# Recognizing a helix and a loop on a DUF3168 protein

This site on a DUF3168 domain-containing protein from Hyphomicrobiales poses two chemical problems. A helix presents lysine and arginine, whose charged tips sit on long hydrocarbon stems. Beside it, a loop mixes aromatic rings with backbone groups that need hydrogen-bond partners. A binder must cover the nonpolar surfaces without stranding the polar groups away from water.

The target sequence: MPTETNIEVRLKKELKDAALGWSIAWPNQPYSGSKPYLVAQIVRIDRRDDTHDGTLTISQGRMIVTVVSEKGKSTRTSNTMADQVAAVFPHGKRMTVTGGEIVIMKPPLIQDGFPQDADWRTPVIIDYQAS

The starting minibinder, 66 residues long: SYLDTLSPDDRRIAREMIDALANLEPPPENSIAYAAASPELSRAAARLHNEVIDYLYERMQREAAQ

Structure prediction before any mutation:
Amino acid sequence: MPTETNIEVRLKKELKDAALGWSIAWPNQPYSGSKPYLVAQIVRIDRRDDTHDGTLTISQGRMIVTVVSEKGKSTRTSNTMADQVAAVFPHGKRMTVTGGEIVIMKPPLIQDGFPQDADWRTPVIIDYQAS
Amino acid sequence: SYLDTLSPDDRRIAREMIDALANLEPPPENSIAYAAASPELSRAAARLHNEVIDYLYERMQREAAQ
Repeated sequence: MPTETNIEVRLKKELKDAALGWSIAWPNQPYSGSKPYLVAQIVRIDRRDDTHDGTLTISQGRMIVTVVSEKGKSTRTSNTMADQVAAVFPHGKRMTVTGGEIVIMKPPLIQDGFPQDADWRTPVIIDYQAS
Repeated sequence: SYLDTLSPDDRRIAREMIDALANLEPPPENSIAYAAASPELSRAAARLHNEVIDYLYERMQREAAQ
């Protein structure tokens, strides 16, 4: 069973190594650079035992990668960026991590973009399970 | 190194942020406020954070091999 620290590092590494060409603003770090850019965060959902005796522990969560672009411009660019992010984490992808593996549980969900101040934000939801 | 391309103040702030991130801790509040006012340092910090991710991954691999 991977630690939550190792899961986080492994997921961040996979996104970073894809070299999509945009800056990634990590959590708790303000970003004032140019748009477009990505924001990545990990949201933990559940930890459970898959057996009666607790010999297999599963960690479930999601990585949310938000495409941040200019408000009032065509959504084609942000949708293209979201497609590229989703392509990094296809359903069934397995990532080796210290203590086990991470599996992408569903096709990434590209949510509808929404305005916030001067931004257009398009979330990409990447559901994972680690064991 | 990339740090050497920064002004002395920016380099000090970037190093504080790197040290916090290498320990998986939030950066100091004054470092966050300073970086928020500087697009150049924001890009530098994001770039350096990628290097910290590689470092943490390599350390994790080394510890597993022991």

Every structure here is predicted, and binding outcomes are inferred from those structures rather than measured.

Initially, the binder's helix 3 lies against the target helix, while its first turns and the end of helix 2 meet the target loop. Each trial alters the best design so far, called the template. Residues belong to the binder unless identified as the target's.

## Trial 1: Ala36→Lys and Met60→Phe

Ala36, in helix 2, rests on target Pro30 and forms a backbone hydrogen bond to target Ser32. Met60, in helix 3, contacts target Asn6, Val97 and Thr98. The variant is predicted to perform worse than the template and is dropped. It cannot be placed reliably on the target. Either bulkier side chain might crowd its neighbors, but their effects are not separated.

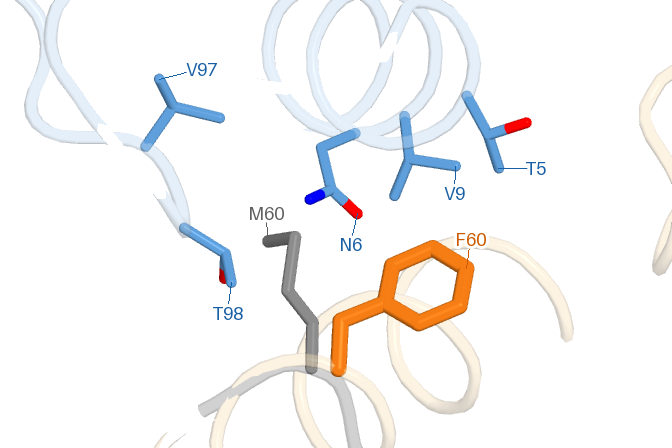
Met60→Phe near target Asn6, Val97 and Thr98, with the old side chain gray, the new one orange and target residues blue. These views use one predicted model apiece and draw its polar contacts as dashes; the text goes by what most predictions agree on, which may be fewer bonds.

## Trial 2: Ala46→Glu

Ala46, in helix 3, just brushes target Ile24 and Tyr31. Carrying glutamate there, the binder is expected to bind worse than the template, so alanine stays. The variant's position is uncertain. Plausibly, this largely nonpolar spot accommodates a methyl group more easily than a larger, strongly hydrated carboxylate.

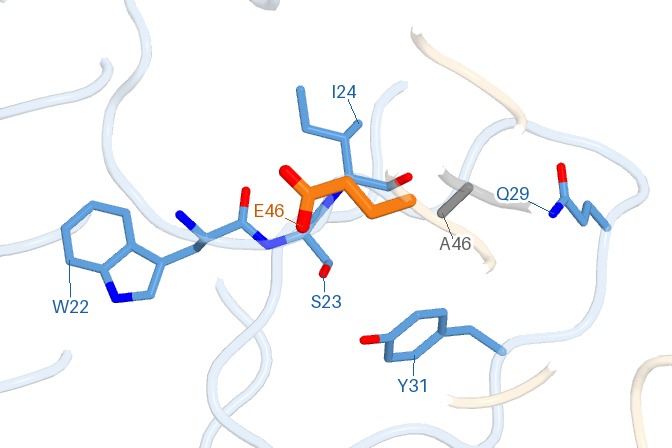
Ala46→Glu, overlaid on the template's pose, near target Ile24, Gln29 and Tyr31.

## Trial 3: Ser38→His

Ser38, in the loop before helix 3, hydrogen-bonds through its backbone to target Ser32. Modeling suggests that the binder loses affinity with histidine, and serine is kept. No dependable binding geometry emerges. Although the original contact uses the backbone, a bulky ring could disturb the turn that positions it.

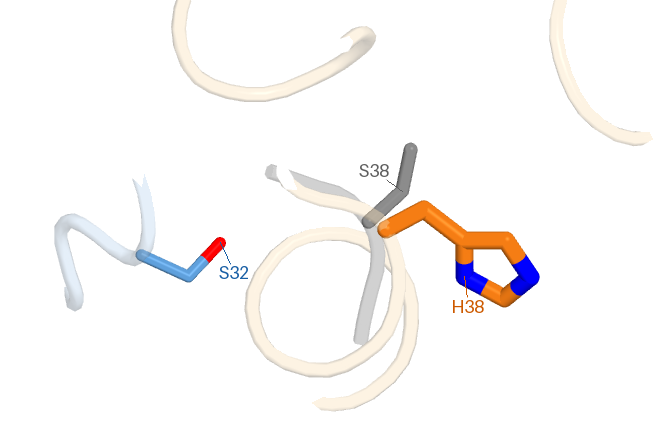
Ser38→His beside target Ser32.

## Trial 4: Pro26→Ile and Ile53→Phe

Pro26 lies in a loop with no lasting target contact, while Ile53, in helix 3, nestles among target Lys12, Lys13 and Lys16. When both substitutions are introduced, predicted binding declines, and the template stands. The new contacts are unresolved. Phenylalanine may fit poorly among the lysine stems, or losing proline may loosen the loop.

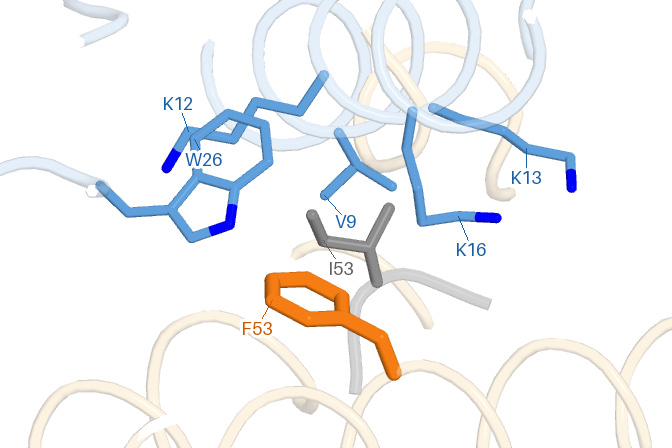
Ile53→Phe, overlaid on the template's pose, among target Lys12, Lys13 and Lys16.

## Trial 5: Ala33→Arg

Ala33, in helix 2, makes no persistent contact with the target. Applied to the template, arginine favors binding in the model and is carried forward. It finds no steady partner either, although Met60 now reaches target Val9. The local contacts do not explain the gain.

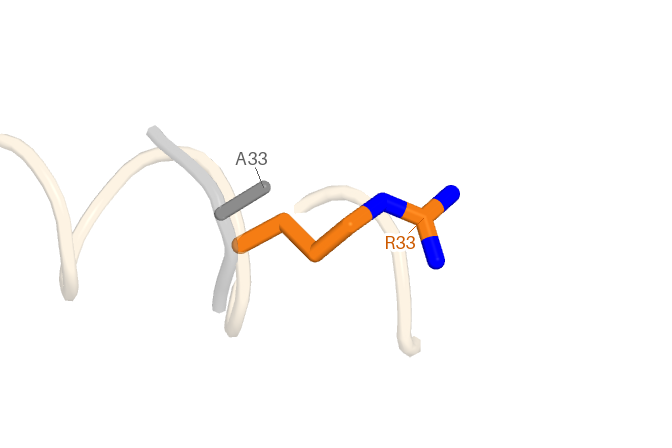
Ala33→Arg, with no target residue near enough to draw.

## Trial 6: Ile32→Asp, Asn50→Lys and Ile53→Gln

Loop residue Ile32 leans on target Pro30. In helix 3, Asn50 contacts target Lys16 and hydrogen-bonds to target Trp26, while Ile53 touches that tryptophan and the target lysines. Predicted binding is severely impaired, and the set is discarded. No credible complex is found. Possible causes are the loss of nonpolar packing and a new positive charge beside target Lys16.

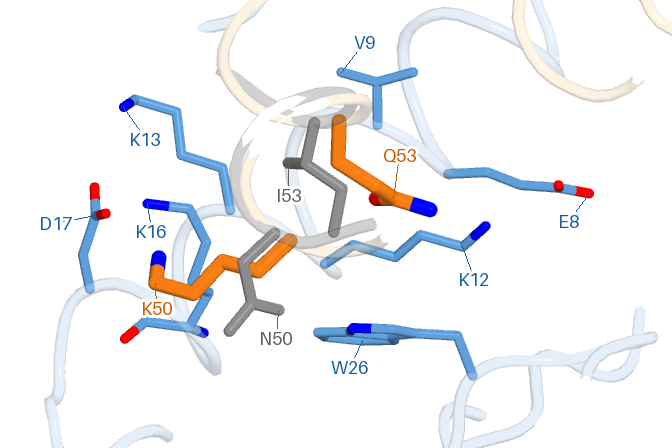
Ile53→Gln and Asn50→Lys, overlaid on the template's pose, near target Lys12, Lys13, Lys16 and Trp26.

## Trial 7: Arg15→Glu and His49→Gln

Arg15, in helix 1, has no regular target partner. His49, in helix 3, lies against target Trp26 and hydrogen-bonds to target Gln29. The variant is predicted to perform far worse than the template and is dropped.

Glu15 stays out of contact, and Gln49 bonds to the backbone of target Ile24. Met17, Leu21 and Pro27 now meet target Trp26, but Asn50 loses its bond to that residue, Arg43 leaves target Tyr31, and Ile53 leaves target Lys16. The rearrangement apparently costs more than it returns.

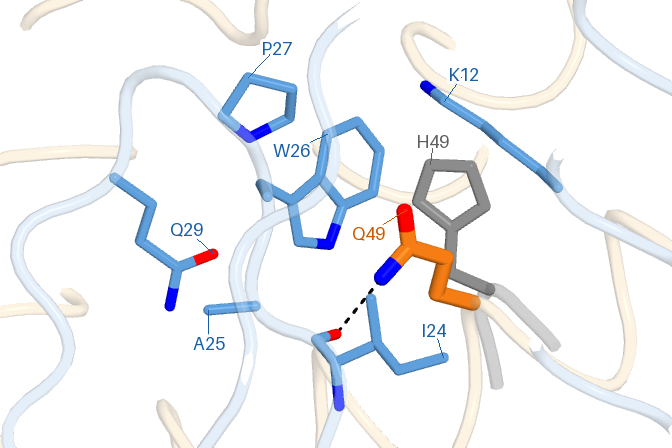
His49→Gln near target Ile24, Trp26 and Gln29.

## Trial 8: Ala37→Lys

Ala37, in helix 2, has no sustained target contact. Carrying lysine, the binder is computed to bind worse than the template, so alanine remains. Lys37 only grazes target Ser32. Asn50 and Ile53 lose their contacts with target Trp26, and Met60 trades target Val9 for target Thr98, suggesting an indirect effect on how helix 3 sits.

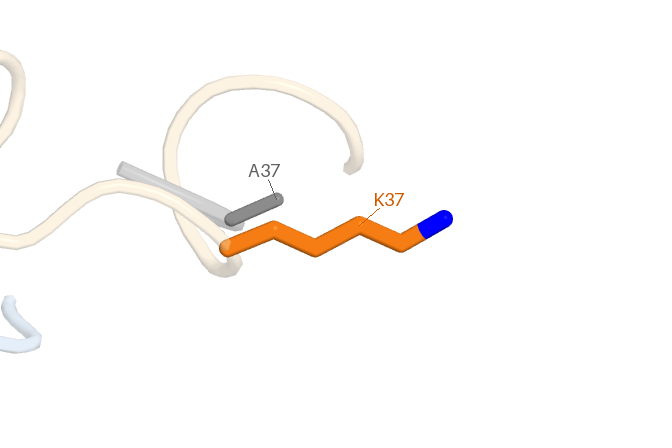
Ala37→Lys, with no target residue close enough to show.

## Trial 9: Met17→Leu and Arg43→Val

Met17, in helix 1, touches target Gln29, and Arg43, in helix 3, lies against target Tyr31. Modeling suggests a loss of affinity, and neither substitution is kept. Val43 still meets the tyrosine and Met60 gains target Thr98, but Leu17 has no lasting contact. Methionine's longer reach may matter, though the change at 43 could also contribute.

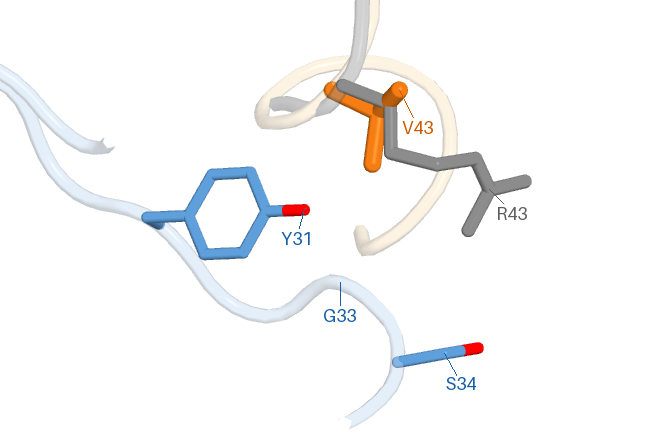
Arg43→Val near target Tyr31, Gly33 and Ser34.

## Trial 10: Ser42→Arg and Asn50→Thr

Ser42, early in helix 3, touches target Tyr31 and hydrogen-bonds to both backbone and side chain of target Ser32. Asn50 spans target Lys16 and Trp26. When the pair is introduced, predicted binding declines, leaving the template unchanged.

The binder shifts. Arg42 bonds to target Ser32 only through its own backbone, while Thr50 keeps target Lys16 and bonds to the backbone of target Ile24. Leu21 and His49 gain contacts on the target loop, but Ile32 and Ala36 leave target Pro30, and Leu24 leaves target Thr5. Serine's compact hydroxyl may help hold the original alignment.

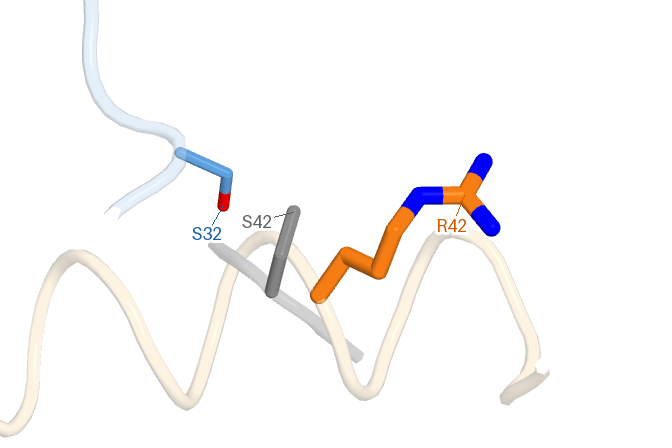
Ser42→Arg beside target Ser32, with the old binder overlaid on the new pose.

## Trial 11: His49→Gln

His49, which contacts target Trp26 and Gln29, now changes alone. Modeled binding is impaired, so the template stands. Gln49 touches target Trp26 and bonds to the backbone of target Ile24, but histidine's bond to target Gln29 and Asn50's to target Trp26 disappear, apparently a poor exchange in this template. The steeper decline in trial 7 suggests that Arg15→Glu adds to the penalty there.

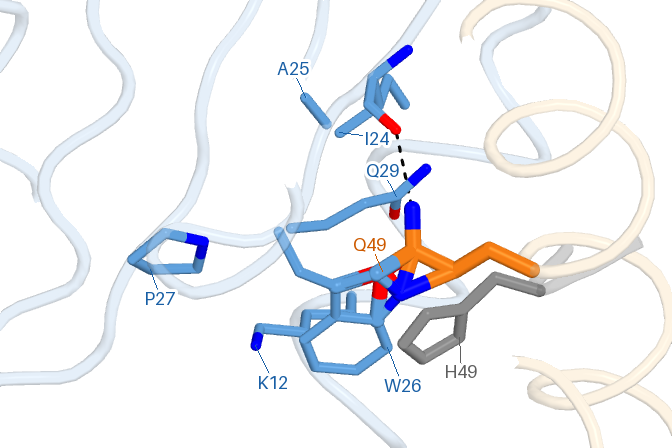
His49→Gln beside target Ile24, Ala25, Trp26 and Gln29.

## Trial 12: Leu21→Ile and Ala22→Glu

In helix 1, Leu21 skims target Gln29, and Ala22 has no stable contact. Predicted binding is greatly improved, and this variant becomes the template.

Ile21 settles against target Glu8, while Glu22 brushes target Thr5. Met17 gains target Trp26, and Leu24 gains target Glu4 and Arg44. Broader packing by helix 1 and its adjoining loop seems to outweigh the lost hydrogen bonds of His49 and Asn50 and Arg43's departure from target Tyr31. Neither substitution can be credited alone.

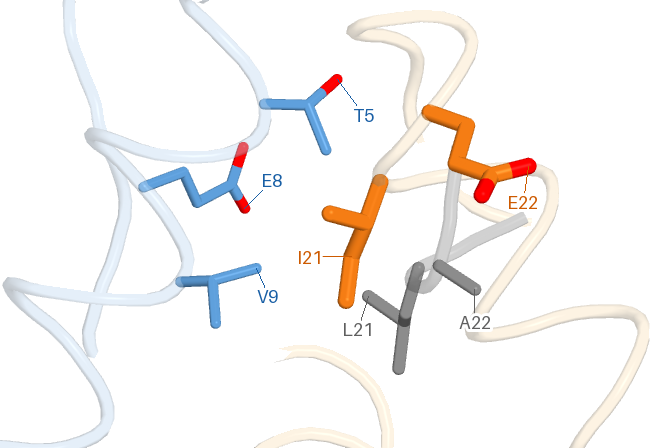
Leu21→Ile and Ala22→Glu near target Thr5, Glu8 and Val9, with the old binder overlaid on the new pose.

## Trial 13: Glu22→Ser, Ile32→Thr and Asn50→Trp

Glu22 lightly touches target Thr5, Ile32 covers target Asn28, Gln29 and Pro30, and Asn50 meets target Lys16. The variant is predicted to perform far worse than the template and is discarded. Its placement is unreliable. Threonine offers less nonpolar surface and tryptophan needs much more room, either of which might unseat the binder.

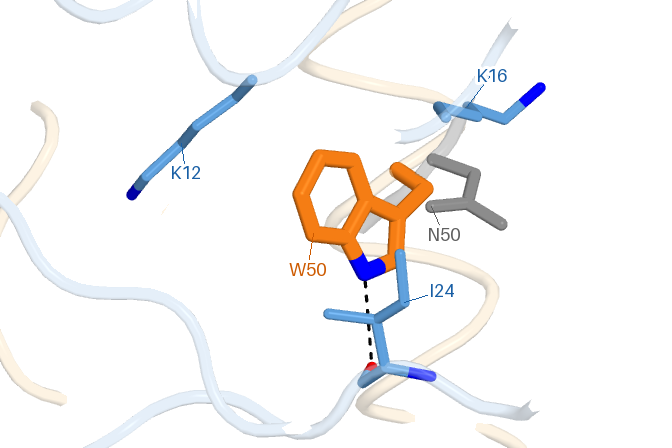
Asn50→Trp near target Lys12, Lys16 and Ile24.

## Trial 14: Met17→Ile, Pro39→Gln and Ile53→Glu

Met17 contacts target Trp26, Pro39 opens helix 3 against target Ser32, and Ile53 meets target Val9, Lys12 and Lys13. Carrying these substitutions, the binder is expected to bind far worse, and none is kept. No clear arrangement emerges. Glutamate complements lysine in charge, but position 53 may mainly face the hydrocarbon stems. The other substitutions could share responsibility.

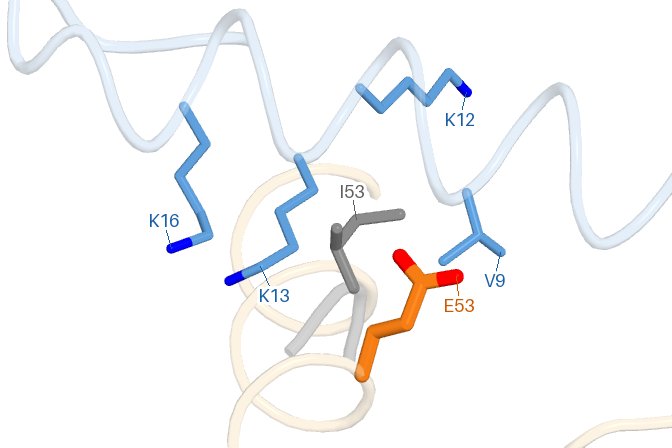
Ile53→Glu, overlaid on the template's pose, near target Val9, Lys12, Lys13 and Lys16.

## Trial 15: Arg15→Glu, Ser38→Thr and His49→Gln

Arg15 has no steady partner, Ser38's backbone bonds to target Ser32, and His49 rests on target Trp26. Modeling suggests that the binder gains affinity, and all three substitutions enter the template.

Glu15 remains out of contact, and Thr38 merely grazes target Ser32. Gln49 keeps the tryptophan contact and bonds to the backbone of target Ile24. Binder Pro27 meets target Pro27, Asn30 pairs backbones with target Asn28, and Asp54 presses against target Lys16, while Ala64 leaves target Thr98.

The contrast with trial 7 may reflect Thr38 or the altered template. Here the hydrogen bonds that glutamine displaces in trials 7 and 11 are already absent, so its new bond may come more cheaply.

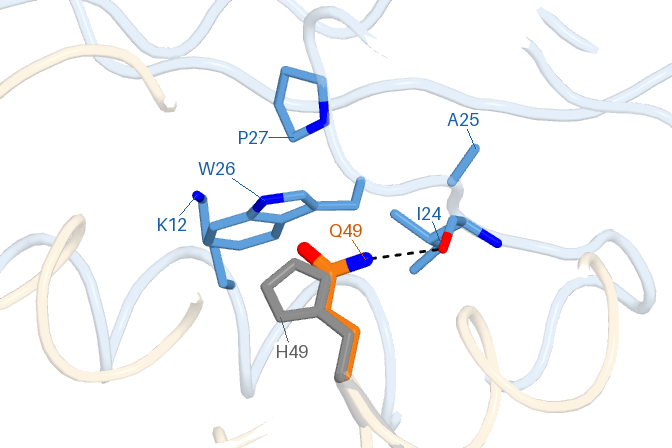
His49→Gln near target Ile24, Trp26 and Pro27.

## Trial 16: Ile21→Asn and Ile53→Tyr

Ile21 contacts target Glu8 and Trp26, and Ile53 sits among target Lys12, Lys13 and Lys16. When both are replaced, predicted binding declines sharply, so the isoleucines stay. The new contacts cannot be assigned. A polar amide at 21 and a broad ring at 53 could each spoil aliphatic packing.

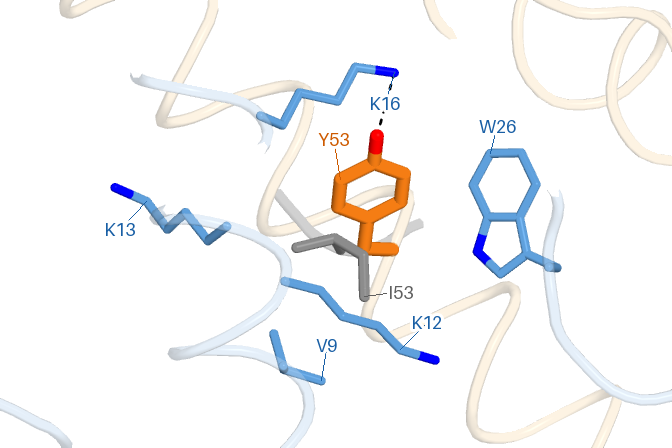
Ile53→Tyr near target Lys12, Lys13, Lys16 and Trp26.

## Trial 17: Tyr57→Phe

Tyr57, in helix 3, lies along target Arg10 and Lys13. Applied to the template, phenylalanine disfavors binding in the model, and tyrosine is retained. The ring keeps both partners, but the hydrogen bonds from Asn30 to target Asn28 and from Gln61 to target Thr98 vanish. The hydroxyl may suit these charged surroundings, though the local contacts do not explain the losses.

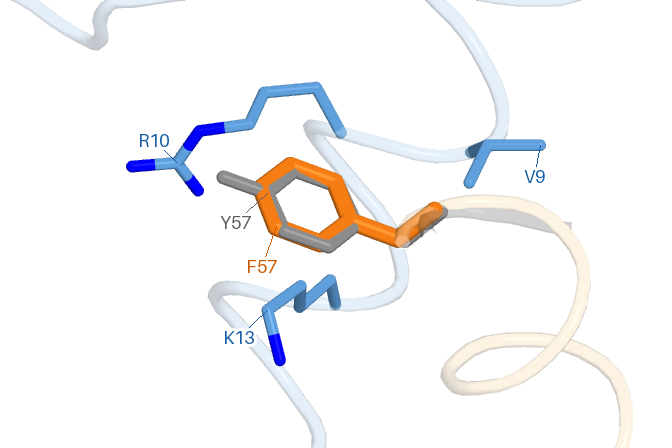
Tyr57→Phe near target Val9, Arg10 and Lys13.

## The resulting design

The best design comes from trial 15 and is predicted to bind far better than the start, with a confidently modeled interface. It carries Arg15→Glu, Leu21→Ile, Ala22→Glu, Ala33→Arg, Ser38→Thr and His49→Gln.

Its sequence: SYLDTLSPDDRRIAEEMIDAIENLEPPPENSIRYAAATPELSRAAARLQNEVIDYLYERMQREAAQ

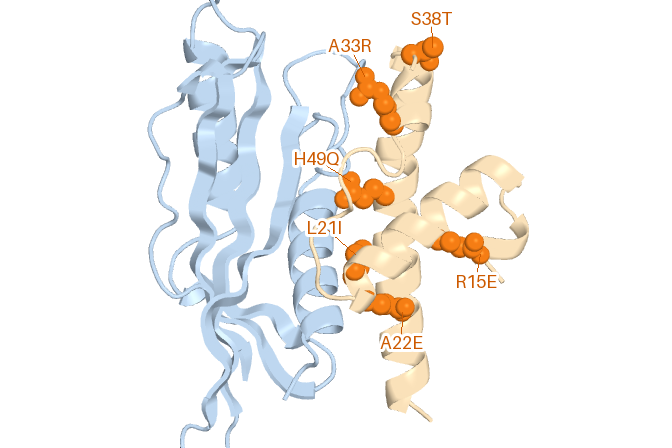
The final complex, with the target pale blue, the binder pale orange and side chains that differ from the start as orange spheres.

## What this target wants

Along the target helix, the predictions favor nonpolar packing bordered by polar partners. Aliphatic Ile53 sits among the lysines, Leu56 and Met60 cover target Val9, and tyrosine at 57 lies along target Arg10 and Lys13. Asp54 supplies salt bridges to target Lys13 and Lys16, and Gln61 hydrogen-bonds to target Thr98.

At the target loop, they favor surrounding target Trp26 with nonpolar Met17, Ala20, Ile21, Pro27 and Ile32, while Leu24 extends the interface to target Glu4 and Arg44. Compact Ala36, Pro39 and Ser42 fit around target Ser32, and backbone hydrogen bonds secure target Asn28 and Gln29. Arginine is preferred to alanine at 33, where it ultimately touches target Pro30. Glutamine at 49 is accepted only in context, here alongside Ile21, Glu22 and Thr38.

The predictions disfavor lysine at 37, histidine at 38, glutamate at 46 and phenylalanine at 57. They also argue against aromatic or polar replacements for Ile53 and against replacing Asn50, although those changes are only ever tried together with others.